Reading a nanobody interface on Sulfodiicoccus acidiphilus SSO6904

An isoleucine with three tyrosines close by marks a largely helical site on the target, the calcium binding protein SSO6904 domain-containing protein of Sulfodiicoccus acidiphilus. The binder is a nanobody (VHH). No design here has been made or assayed, so every structure and binding effect is a prediction.

Target sequence: MMEDPDFKELRKFKGKVDVKGVESILQEVVSEIEMGSSVTNALIYVYSLHYSEVRSYRELFNVITKLMEKFAGKLGADNVANLIRDSLK

Starting nanobody: QVQLVESGGGLVQPGGSLRLSCAASRSVELFKFVGWYRQAPGKERESVASHFIGEPPRYADSVKGRFTISRDNAKNTVYLQMNSLKPEDTAVYYCTTWDSELGELSWGQGTQVTVSS

Modelled complex:
């Protein structure tokens, strides 16, 4: 994951986003996956609940979507979420 | 990019019915997700109904038994049937779908529903 171009792209957003707000959304996605939703359906559902924030950071959430779909199955969704959060800090 | 246009809103008395329509620029049978959301003045946007293909629809507790989400593939349209309307249902209603090519939600401009005597 650390060598993935989409993960490296997260650097563009460091210092430019509400990291606590993004972390909260990512925790909701992880919770939906843990309750049995597919990764893609969890992302869709949670994004639909957070219209204003997801829209405000559209490019960031497009990158988050790519990373979750590529790595959540391999690394676990919680681990991917933590790596994304730490990269944005 | 998927384009969505809501219609069918209006003024209706309490206890009345409306059917909202959401016309799509692409085939609705291919939408893995469709949703209806509403926003009343001074409140946050809230989910009303959502449907993932192959799963039962989900509804907010405040509308269960009164509202039904559905799709009409022949008309390329998503519907929200709203029965037994109450003043608290007054809001702008939006439809949304997942645009799999862009990896993001697409939203319509909304349609106003007003439930008042």
């Amino acid at each position: 994951m650390m060598e993935d171009p989409d993960f490296k792209e997260l650097r563009k957003f460091k210092g430019k986003v509400d990291v606590k707000g993004v972390e909260s959304i990512l925790q909701e996605v992880v919770s939906e996956i843990e309750m049995g939703s597919s990764v893609t359906n969890a992302l869709i559902y949670v994004y639909s609940l957070h219209y204003s924030e997801v829209r405000s950071y559209r490019e960031l959430f497009n990158v988050i979507t790519k990373l979750m779909e590529k790595f959540a199955g391999k690394l676990g969704a919680d681990n991917v979420a933590n790596l994304i959060r730490d990269s944005l800090k | 990019q998927v384009q969505l246009v809501e219609s069918g809103g209006g003024l209706v008395q309490p206890g009345g019915s409306l059917r909202l329509s959401c016309a799509a620029s692409r085939s609705v049978e291919l939408f893995k997700f469709v949703g209806w959301y509403r926003q009343a003045p001074g409140k946050e946007r809230e989910s009303v109904a959502s449907h993932f293909i192959g799963e039962p629809p989900r509804y907010a507790d405040s509308v269960k038994g009164r509202f039904t989400i559905s799709r009409d593939n022949a008309k390329n349209t998503v519907y929200l049937q709203m029965n037994s309307l109450k003043p608290e249902d007054t809001a702008v209603y939006y439809c949304t779908t997942w645009d799999s090519e862009l990896g993001e939600l697409s939203w319509g401009q909304g349609t106003q529903v007003t439930v008042s005597s």

Residues are numbered sequentially along each chain, not by an antibody scheme. At the start, binder Lys32, Phe33, Phe52 and Trp98 surround that isoleucine, target Ile44. Each chain has an Arg58: the binder's forms a salt bridge with target Glu32, and the target's with binder Glu104. Each round makes replacements in the binder and is compared with the parent, the best design so far, which changes only when a round improves on it.

Round 1. What happens with Ser50→Glu in CDR2 and Leu105→Ile in CDR3? Result: predicted affinity is far lower. In the parent, Ser50 only grazes target Tyr45, while Leu105 rests against target Tyr47 and Ser48. The variant cannot be placed reliably on the target, so the new charge and the altered branching are both suspects.

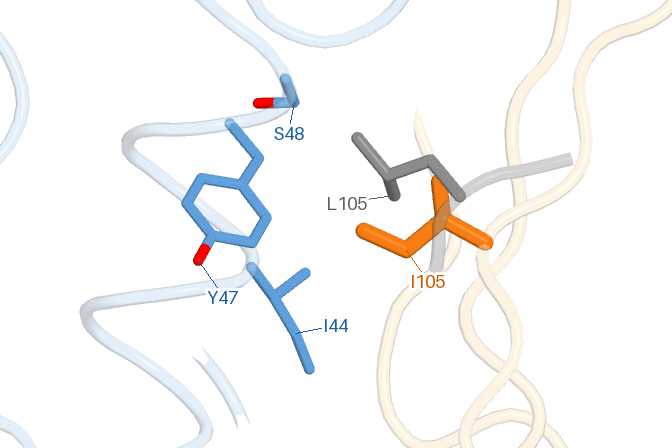
Leu105→Ile, laid onto the parent's pose near target Ile44, Tyr47 and Ser48, with the old side chain gray, the new one orange and target residues blue. These views use one predicted model apiece and draw its polar contacts as dashes; the description keeps to bonds found in a majority of the models.

Round 2. How does the binder respond to Phe33→Trp in CDR1 and Phe52→Asp in CDR2? Result: the pair is predicted to be strongly deleterious. Both phenylalanines lie against target Ile44, and Phe52 also covers target Asn41 and Tyr45. No dependable pose emerges, but enlarging one ring and swapping the other for a charge could each disturb this packing.

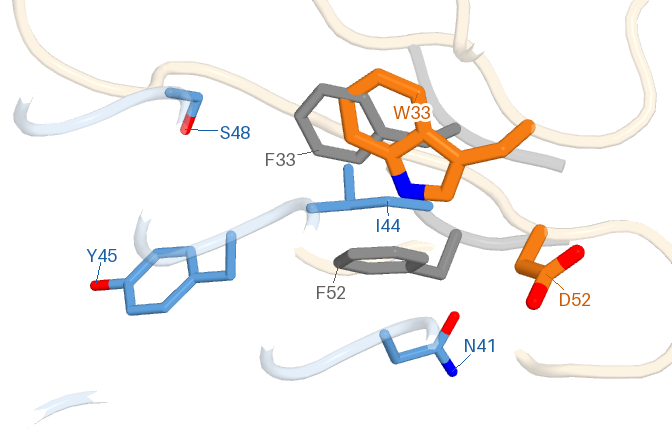
Phe33→Trp and Phe52→Asp beside target Asn41, Ile44, Tyr45 and Ser48.

Round 3. What follows from Glu55→Tyr in CDR2 and Glu104→Gln in CDR3? Result: predicted affinity is much lower. Glu55 hardly reaches target Asn41, whereas Glu104 pairs with target Arg58 and hydrogen-bonds to target Asn62. Uncharged glutamine cannot form a salt bridge, but the binding mode is uncertain and neither replacement can be singled out.

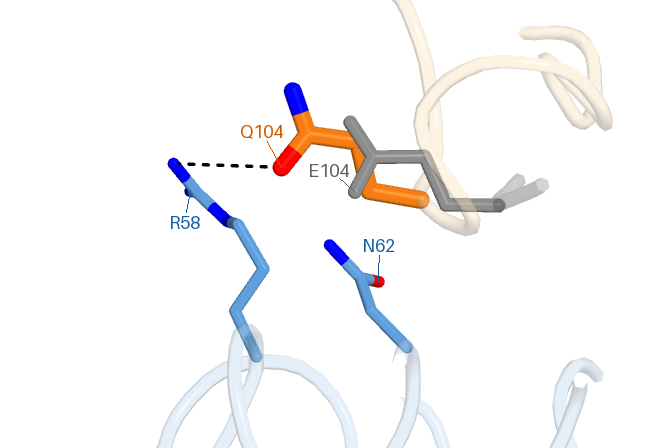
Glu104→Gln beside target Arg58 and Asn62.

Round 4. What does reversing a CDR2 charge with Glu55→Lys do? Result: it is predicted to be highly deleterious. The variant has no trustworthy pose, and the faint contact of Glu55 with target Asn41 does not explain so large an effect. The result does suggest that position 55 could have contributed in round 3.

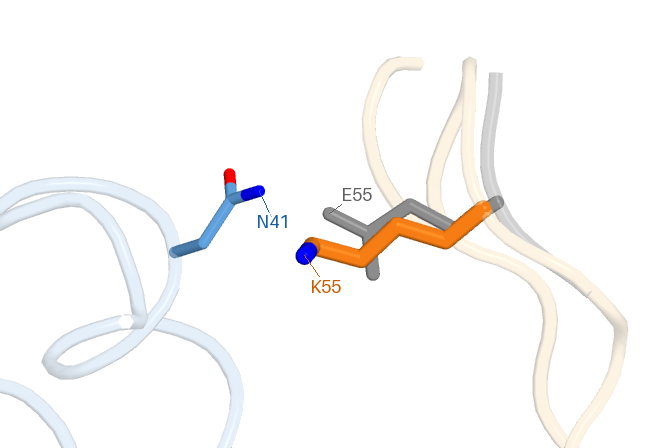
Glu55→Lys, laid onto the parent's pose near target Asn41.

Round 5. How does Leu105→Ile fare alone? Result: predicted affinity is lower. Leucine fits against target Tyr47 and Ser48, but isoleucine, which branches nearer the backbone, only brushes target Ile44 and Ser48. Binder Lys32 also leaves target Ile44, and new hydrogen bonds from binder Tyr37 and Glu55 apparently do not compensate. The loss is milder than in round 1, suggesting that Ser50→Glu adds harm there.

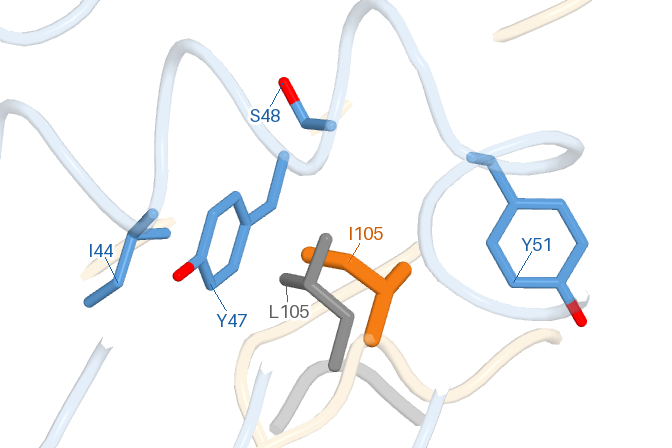
Leu105→Ile beside target Ile44, Tyr47, Ser48 and Tyr51.

Round 6. What comes of Phe33→Val in CDR1 with Ser50→Met in CDR2? Result: this combination is predicted to be severely deleterious. Valine may be too short to reach target Ile44 as Phe33 does, and methionine adds bulk where Ser50 skims target Tyr45. Without a reliable model of the complex, both explanations remain guesses.

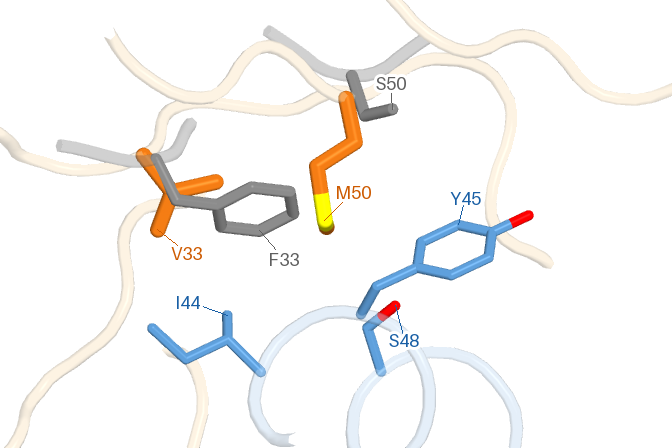
Phe33→Val and Ser50→Met beside target Ile44, Tyr45 and Ser48.

Round 7. What is the effect of Lys32→Leu in CDR1 and Leu102→Phe in CDR3? Result: predicted affinity is about the same. Position 32 trades target Ile44 for target Thr40, and position 102 stays at the fringe of target Asn62. The backbone of binder Gly103 gains a hydrogen bond to target Thr65, while binder Phe52 loses target Tyr45. The extra hydrophobicity seems only to rearrange contacts, and the parent stays.

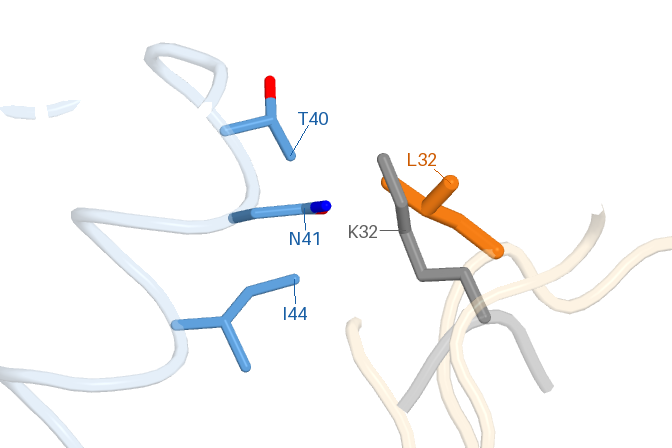
Lys32→Leu beside target Thr40, Asn41 and Ile44.

Round 8. What if Phe33→Leu is the only change? Result: predicted affinity is lower. The parent's ring sits against target Ile44, and with leucine the pose becomes uncertain. Leucine is also hydrophobic, so the size or flat shape of the ring probably matters.

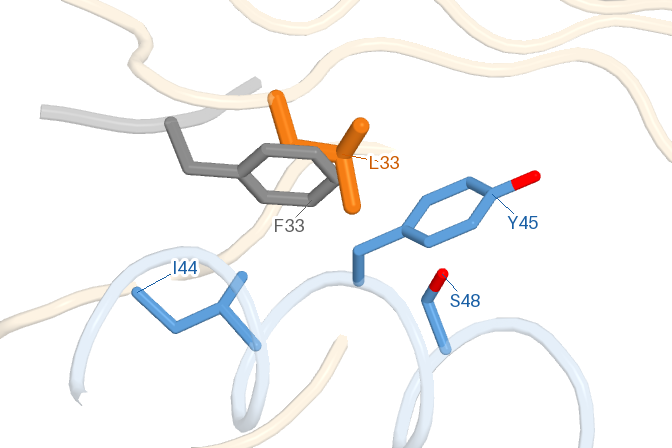
Phe33→Leu beside target Ile44, Tyr45 and Ser48.

Round 9. How do the CDR3 neighbours Glu104→Asp and Leu105→Phe behave together? Result: they are predicted to be beneficial, and this design becomes the parent. The shorter Asp104 keeps the salt bridge to target Arg58 but gives up the hydrogen bond to target Asn62. Phe105 retains leucine's contacts with target Tyr47 and Ser48 and adds target Ile44 and Tyr51. Binder Glu55 now hydrogen-bonds to target Asn41, and binder Tyr37 to the backbone of target Ser48, although binder Arg45 and Trp98 each lose a tyrosine contact. A broad ring plausibly suits this tyrosine-lined patch, but the replacements share the credit.

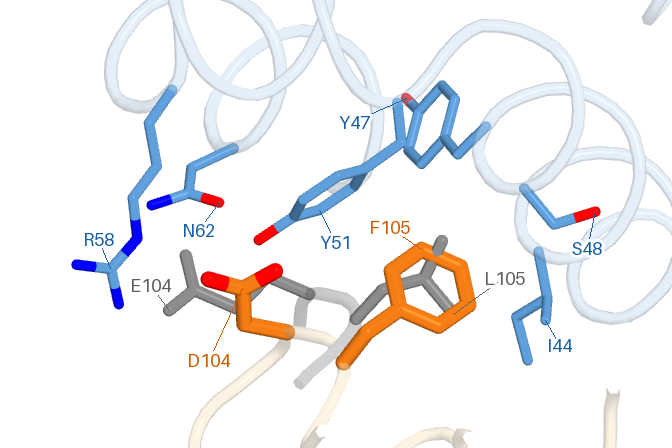
Glu104→Asp and Leu105→Phe beside target Ile44, Tyr47, Ser48, Tyr51, Arg58 and Asn62.

Round 10. What does Ser50→Arg do in CDR2? Result: it is predicted to be neutral, so it is not kept. Where serine scarcely meets target Tyr45, arginine lies along it, hydrogen-bonds to it and forms a salt bridge with target Glu32. However, binder Arg58 loses target Tyr45, and binder Tyr37 loses its bond to the target backbone. Gains and losses may simply cancel.

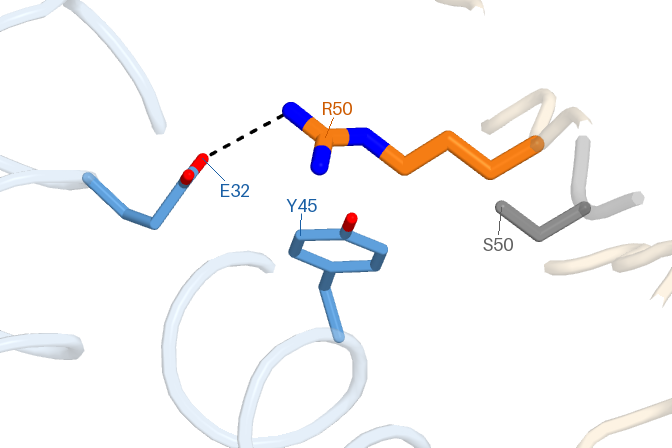
Ser50→Arg beside target Glu32 and Tyr45.

Round 11. What happens when CDR3 takes Leu102→Arg and Gly103→Tyr? Result: predicted affinity is higher, and both pass into the new parent. Glycine, with no side chain, makes little contact with target Asn62, whereas Tyr103 spreads over target Asn62, Thr65 and Lys66. Binder Trp98 also regains target Tyr47. Arg102 brings a like charge near target Arg58, which Leu102 only grazed. The added tyrosine surface is the likelier source of the gain, though it is not tested alone.

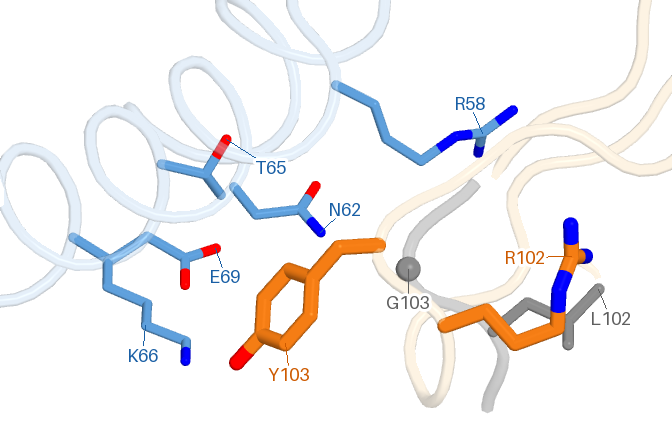
Leu102→Arg and Gly103→Tyr beside target Arg58, Asn62, Thr65, Lys66 and Glu69.

Round 12. How does Lys32→Asn play out in CDR1? Result: the replacement is predicted to be beneficial and is carried forward. In the parent, lysine leans on target Thr40, while asparagine instead hydrogen-bonds to target Asn41. A short amide that can both donate and accept hydrogen bonds seems well matched to this polar spot.

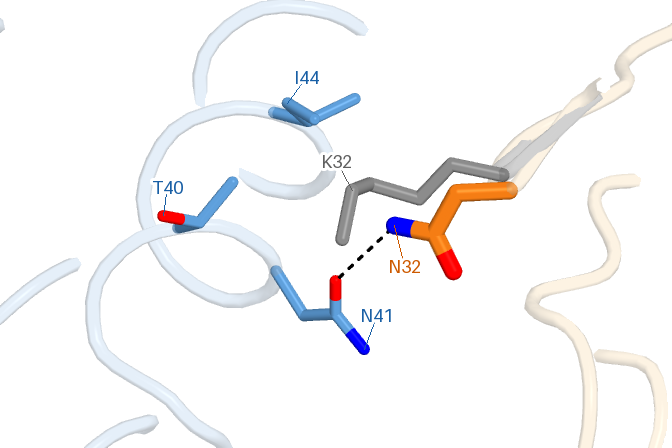
Lys32→Asn beside target Thr40, Asn41 and Ile44.

Round 13. And what does asparagine do in CDR3, as Phe105→Asn? Result: predicted affinity is far lower. Phenylalanine spans target Ile44, Tyr47, Ser48 and Tyr51, but asparagine retains only a glancing contact with Tyr51. A small polar group presumably leaves this largely nonpolar patch uncovered.

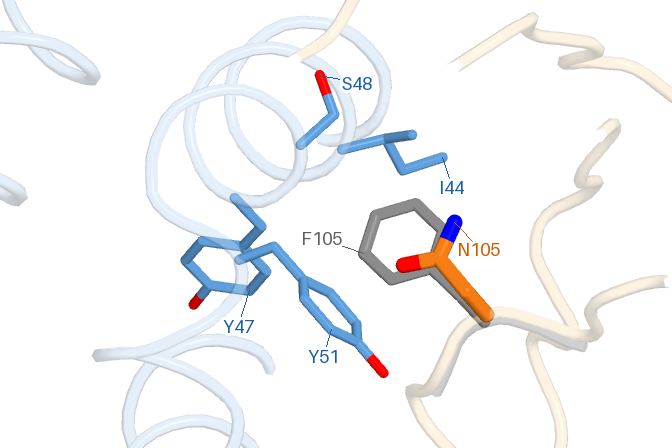
Phe105→Asn beside target Ile44, Tyr47, Ser48 and Tyr51.

Round 14. What does Phe52→Asp do by itself? Result: it is predicted to be deleterious. Aspartate still touches target Asn41 but loses target Ile44 and Tyr45, and binder Asn32 loses its hydrogen bond. New contacts elsewhere, including a bond from binder Glu55 to target Ser37, do not appear to replace the ring's hydrophobic cover.

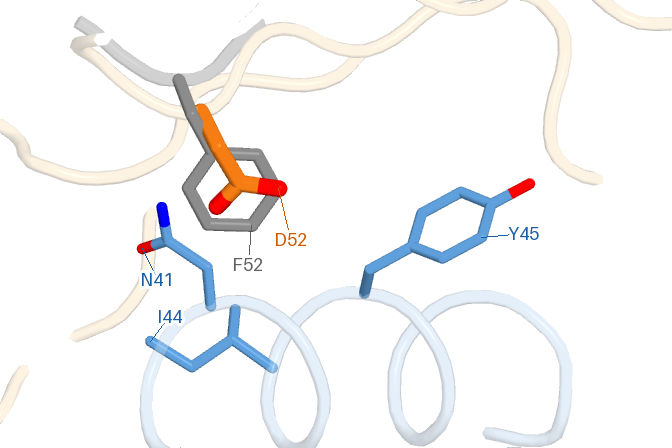
Phe52→Asp beside target Asn41, Ile44 and Tyr45.

Round 15. What follows when Arg102→Leu and Phe105→Leu restore two starting residues? Result: predicted affinity is much lower. Position 102 keeps its backbone hydrogen bond to target Arg58 and sheds the like-charge contact. Leu105 holds only target Tyr51, giving up target Ile44, Tyr47 and Ser48, while binder Asp104 gains a hydrogen bond to that Tyr51. Alongside round 13, this points toward the missing ring, although Arg102 may also matter.

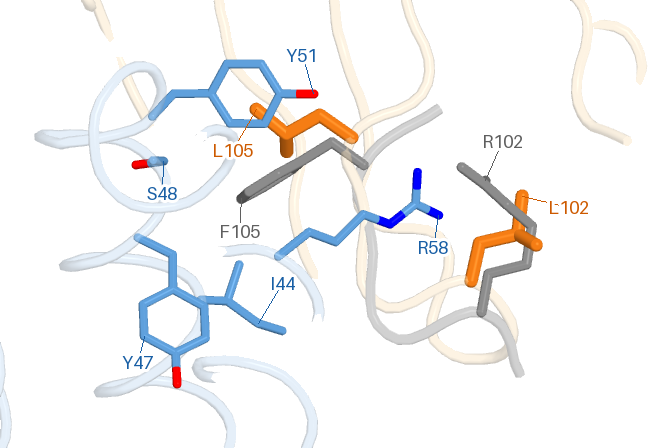
Arg102→Leu and Phe105→Leu beside target Ile44, Tyr47, Ser48, Tyr51 and Arg58.

Round 16. How do Phe33→Tyr in CDR1 and Asp104→Glu in CDR3 compare with the parent? Result: predicted affinity is essentially unchanged, and neither is adopted. Tyr33 still meets target Ile44, and Glu104 still pairs with target Arg58, though with less packing. Preserving the ring and the negative charge appears to be enough.

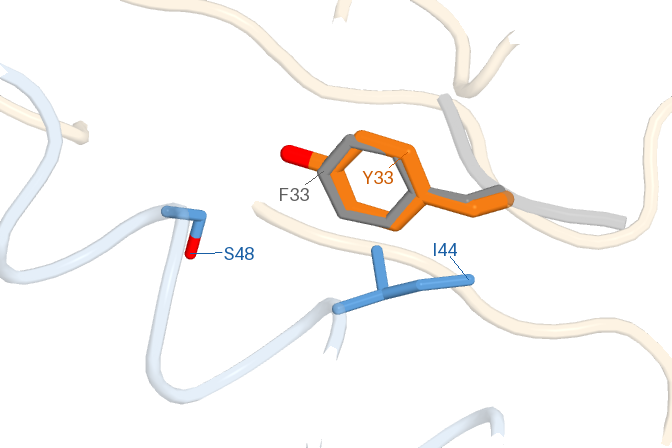
Phe33→Tyr beside target Ile44 and Ser48.

Round 17. What comes of Trp98→Leu and Tyr103→Phe, both in CDR3? Result: the pair is predicted to be strongly deleterious. Leu98 keeps target Ile44 but loses target Tyr47. Phe103 keeps target Asn62 and Thr65, exchanging target Lys66 for target Tyr47, Arg58 and Phe61. Framework Trp107 of the binder also loses a hydrogen bond to target Tyr51. The smaller side chain at 98 is a plausible cause, but this round cannot separate the two.

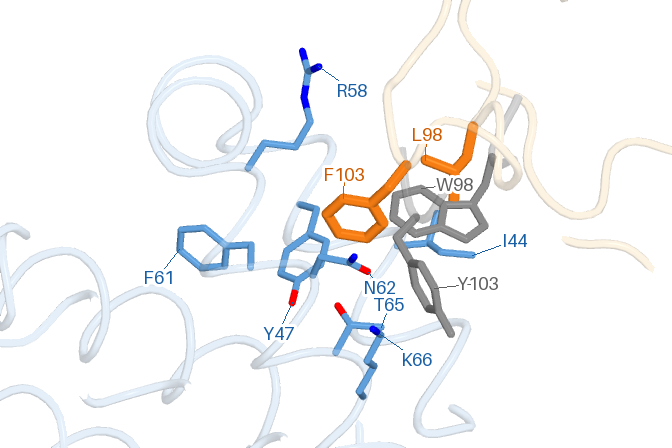
Trp98→Leu and Tyr103→Phe beside target Ile44, Tyr47, Arg58, Phe61, Asn62 and Thr65.

Round 18. What if Tyr103→Phe is paired with Ser50→Arg? Result: the combination is predicted to be neutral, and the parent remains. Arg50 again engages target Glu32 and Tyr45 as binder Arg58 loses that tyrosine, and Phe103 makes the same contacts as in round 17. Since Ser50→Arg is neutral in round 10, either ring probably serves at 103, which makes Trp98→Leu the likelier cause of the loss in round 17.

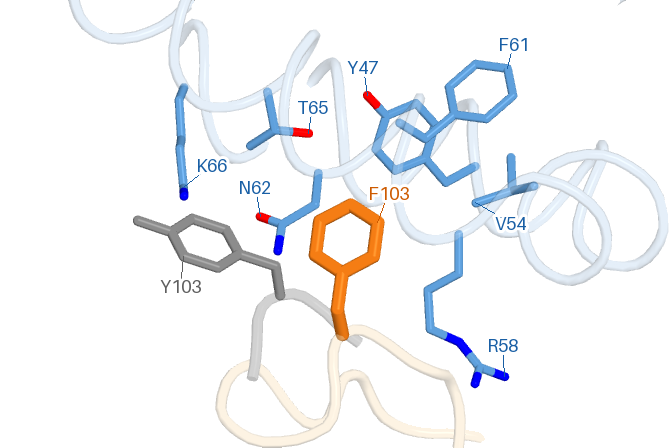
Tyr103→Phe beside target Tyr47, Arg58, Phe61, Asn62, Thr65 and Lys66.

Round 19. What is the effect of Glu55→Gln in CDR2 and Trp98→His in CDR3? Result: predicted affinity is lower. Gln55 loses the hydrogen bond to target Asn41 and only skims it. His98, like leucine, reaches target Ile44 but not Tyr47. Either loss could be responsible.

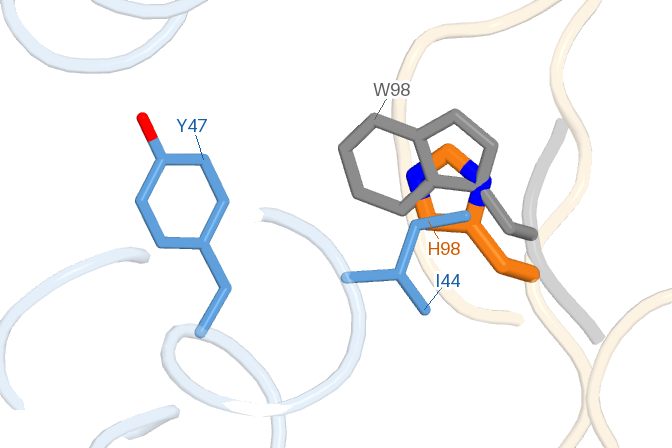
Trp98→His beside target Ile44 and Tyr47.

The best design overall is the parent from round 12, carrying Lys32→Asn, Leu102→Arg, Gly103→Tyr, Glu104→Asp and Leu105→Phe. Its interface is modelled with confidence, and its predicted affinity is far higher than that of the starting nanobody.

Final nanobody: QVQLVESGGGLVQPGGSLRLSCAASRSVELFNFVGWYRQAPGKERESVASHFIGEPPRYADSVKGRFTISRDNAKNTVYLQMNSLKPEDTAVYYCTTWDSERYDFSWGQGTQVTVSS

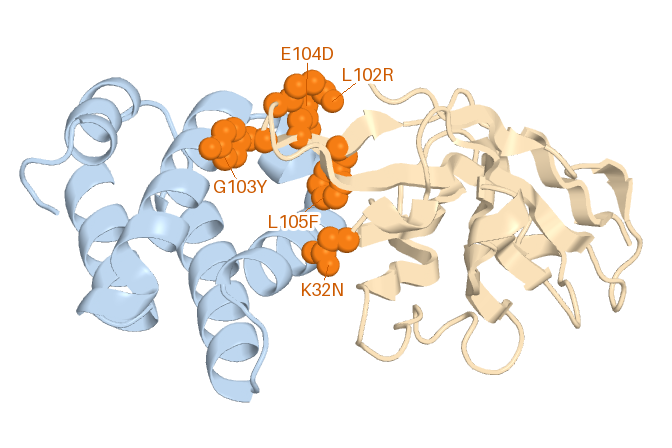
The whole final complex, with the target pale blue, the binder pale orange and side chains that differ from the start as orange spheres.

What does this target want from a binder? The predictions favor aromatic cover over the helix bearing target Ile44, Tyr45, Tyr47, Ser48 and Tyr51. That means phenylalanine at binder positions 52 and 105, phenylalanine or tyrosine at 33, and probably tryptophan at 98, with framework Tyr37 and Trp107 alongside. A further ring at binder position 103 appears to extend the interface over target Asn62 and Thr65.

Around this core, the predictions favor polar partners: binder Asn32 and Glu55 for target Asn41, an acid of either length at binder position 104 for target Arg58, and binder Arg58, never varied here, for target Glu32. They argue against smaller or polar substitutes for the core rings, against lysine at binder position 55, and probably against glutamate at 50. Arginine at 50 brings no predicted gain despite its new contacts, so judge each replacement by what its neighbours lose as well as by what it adds.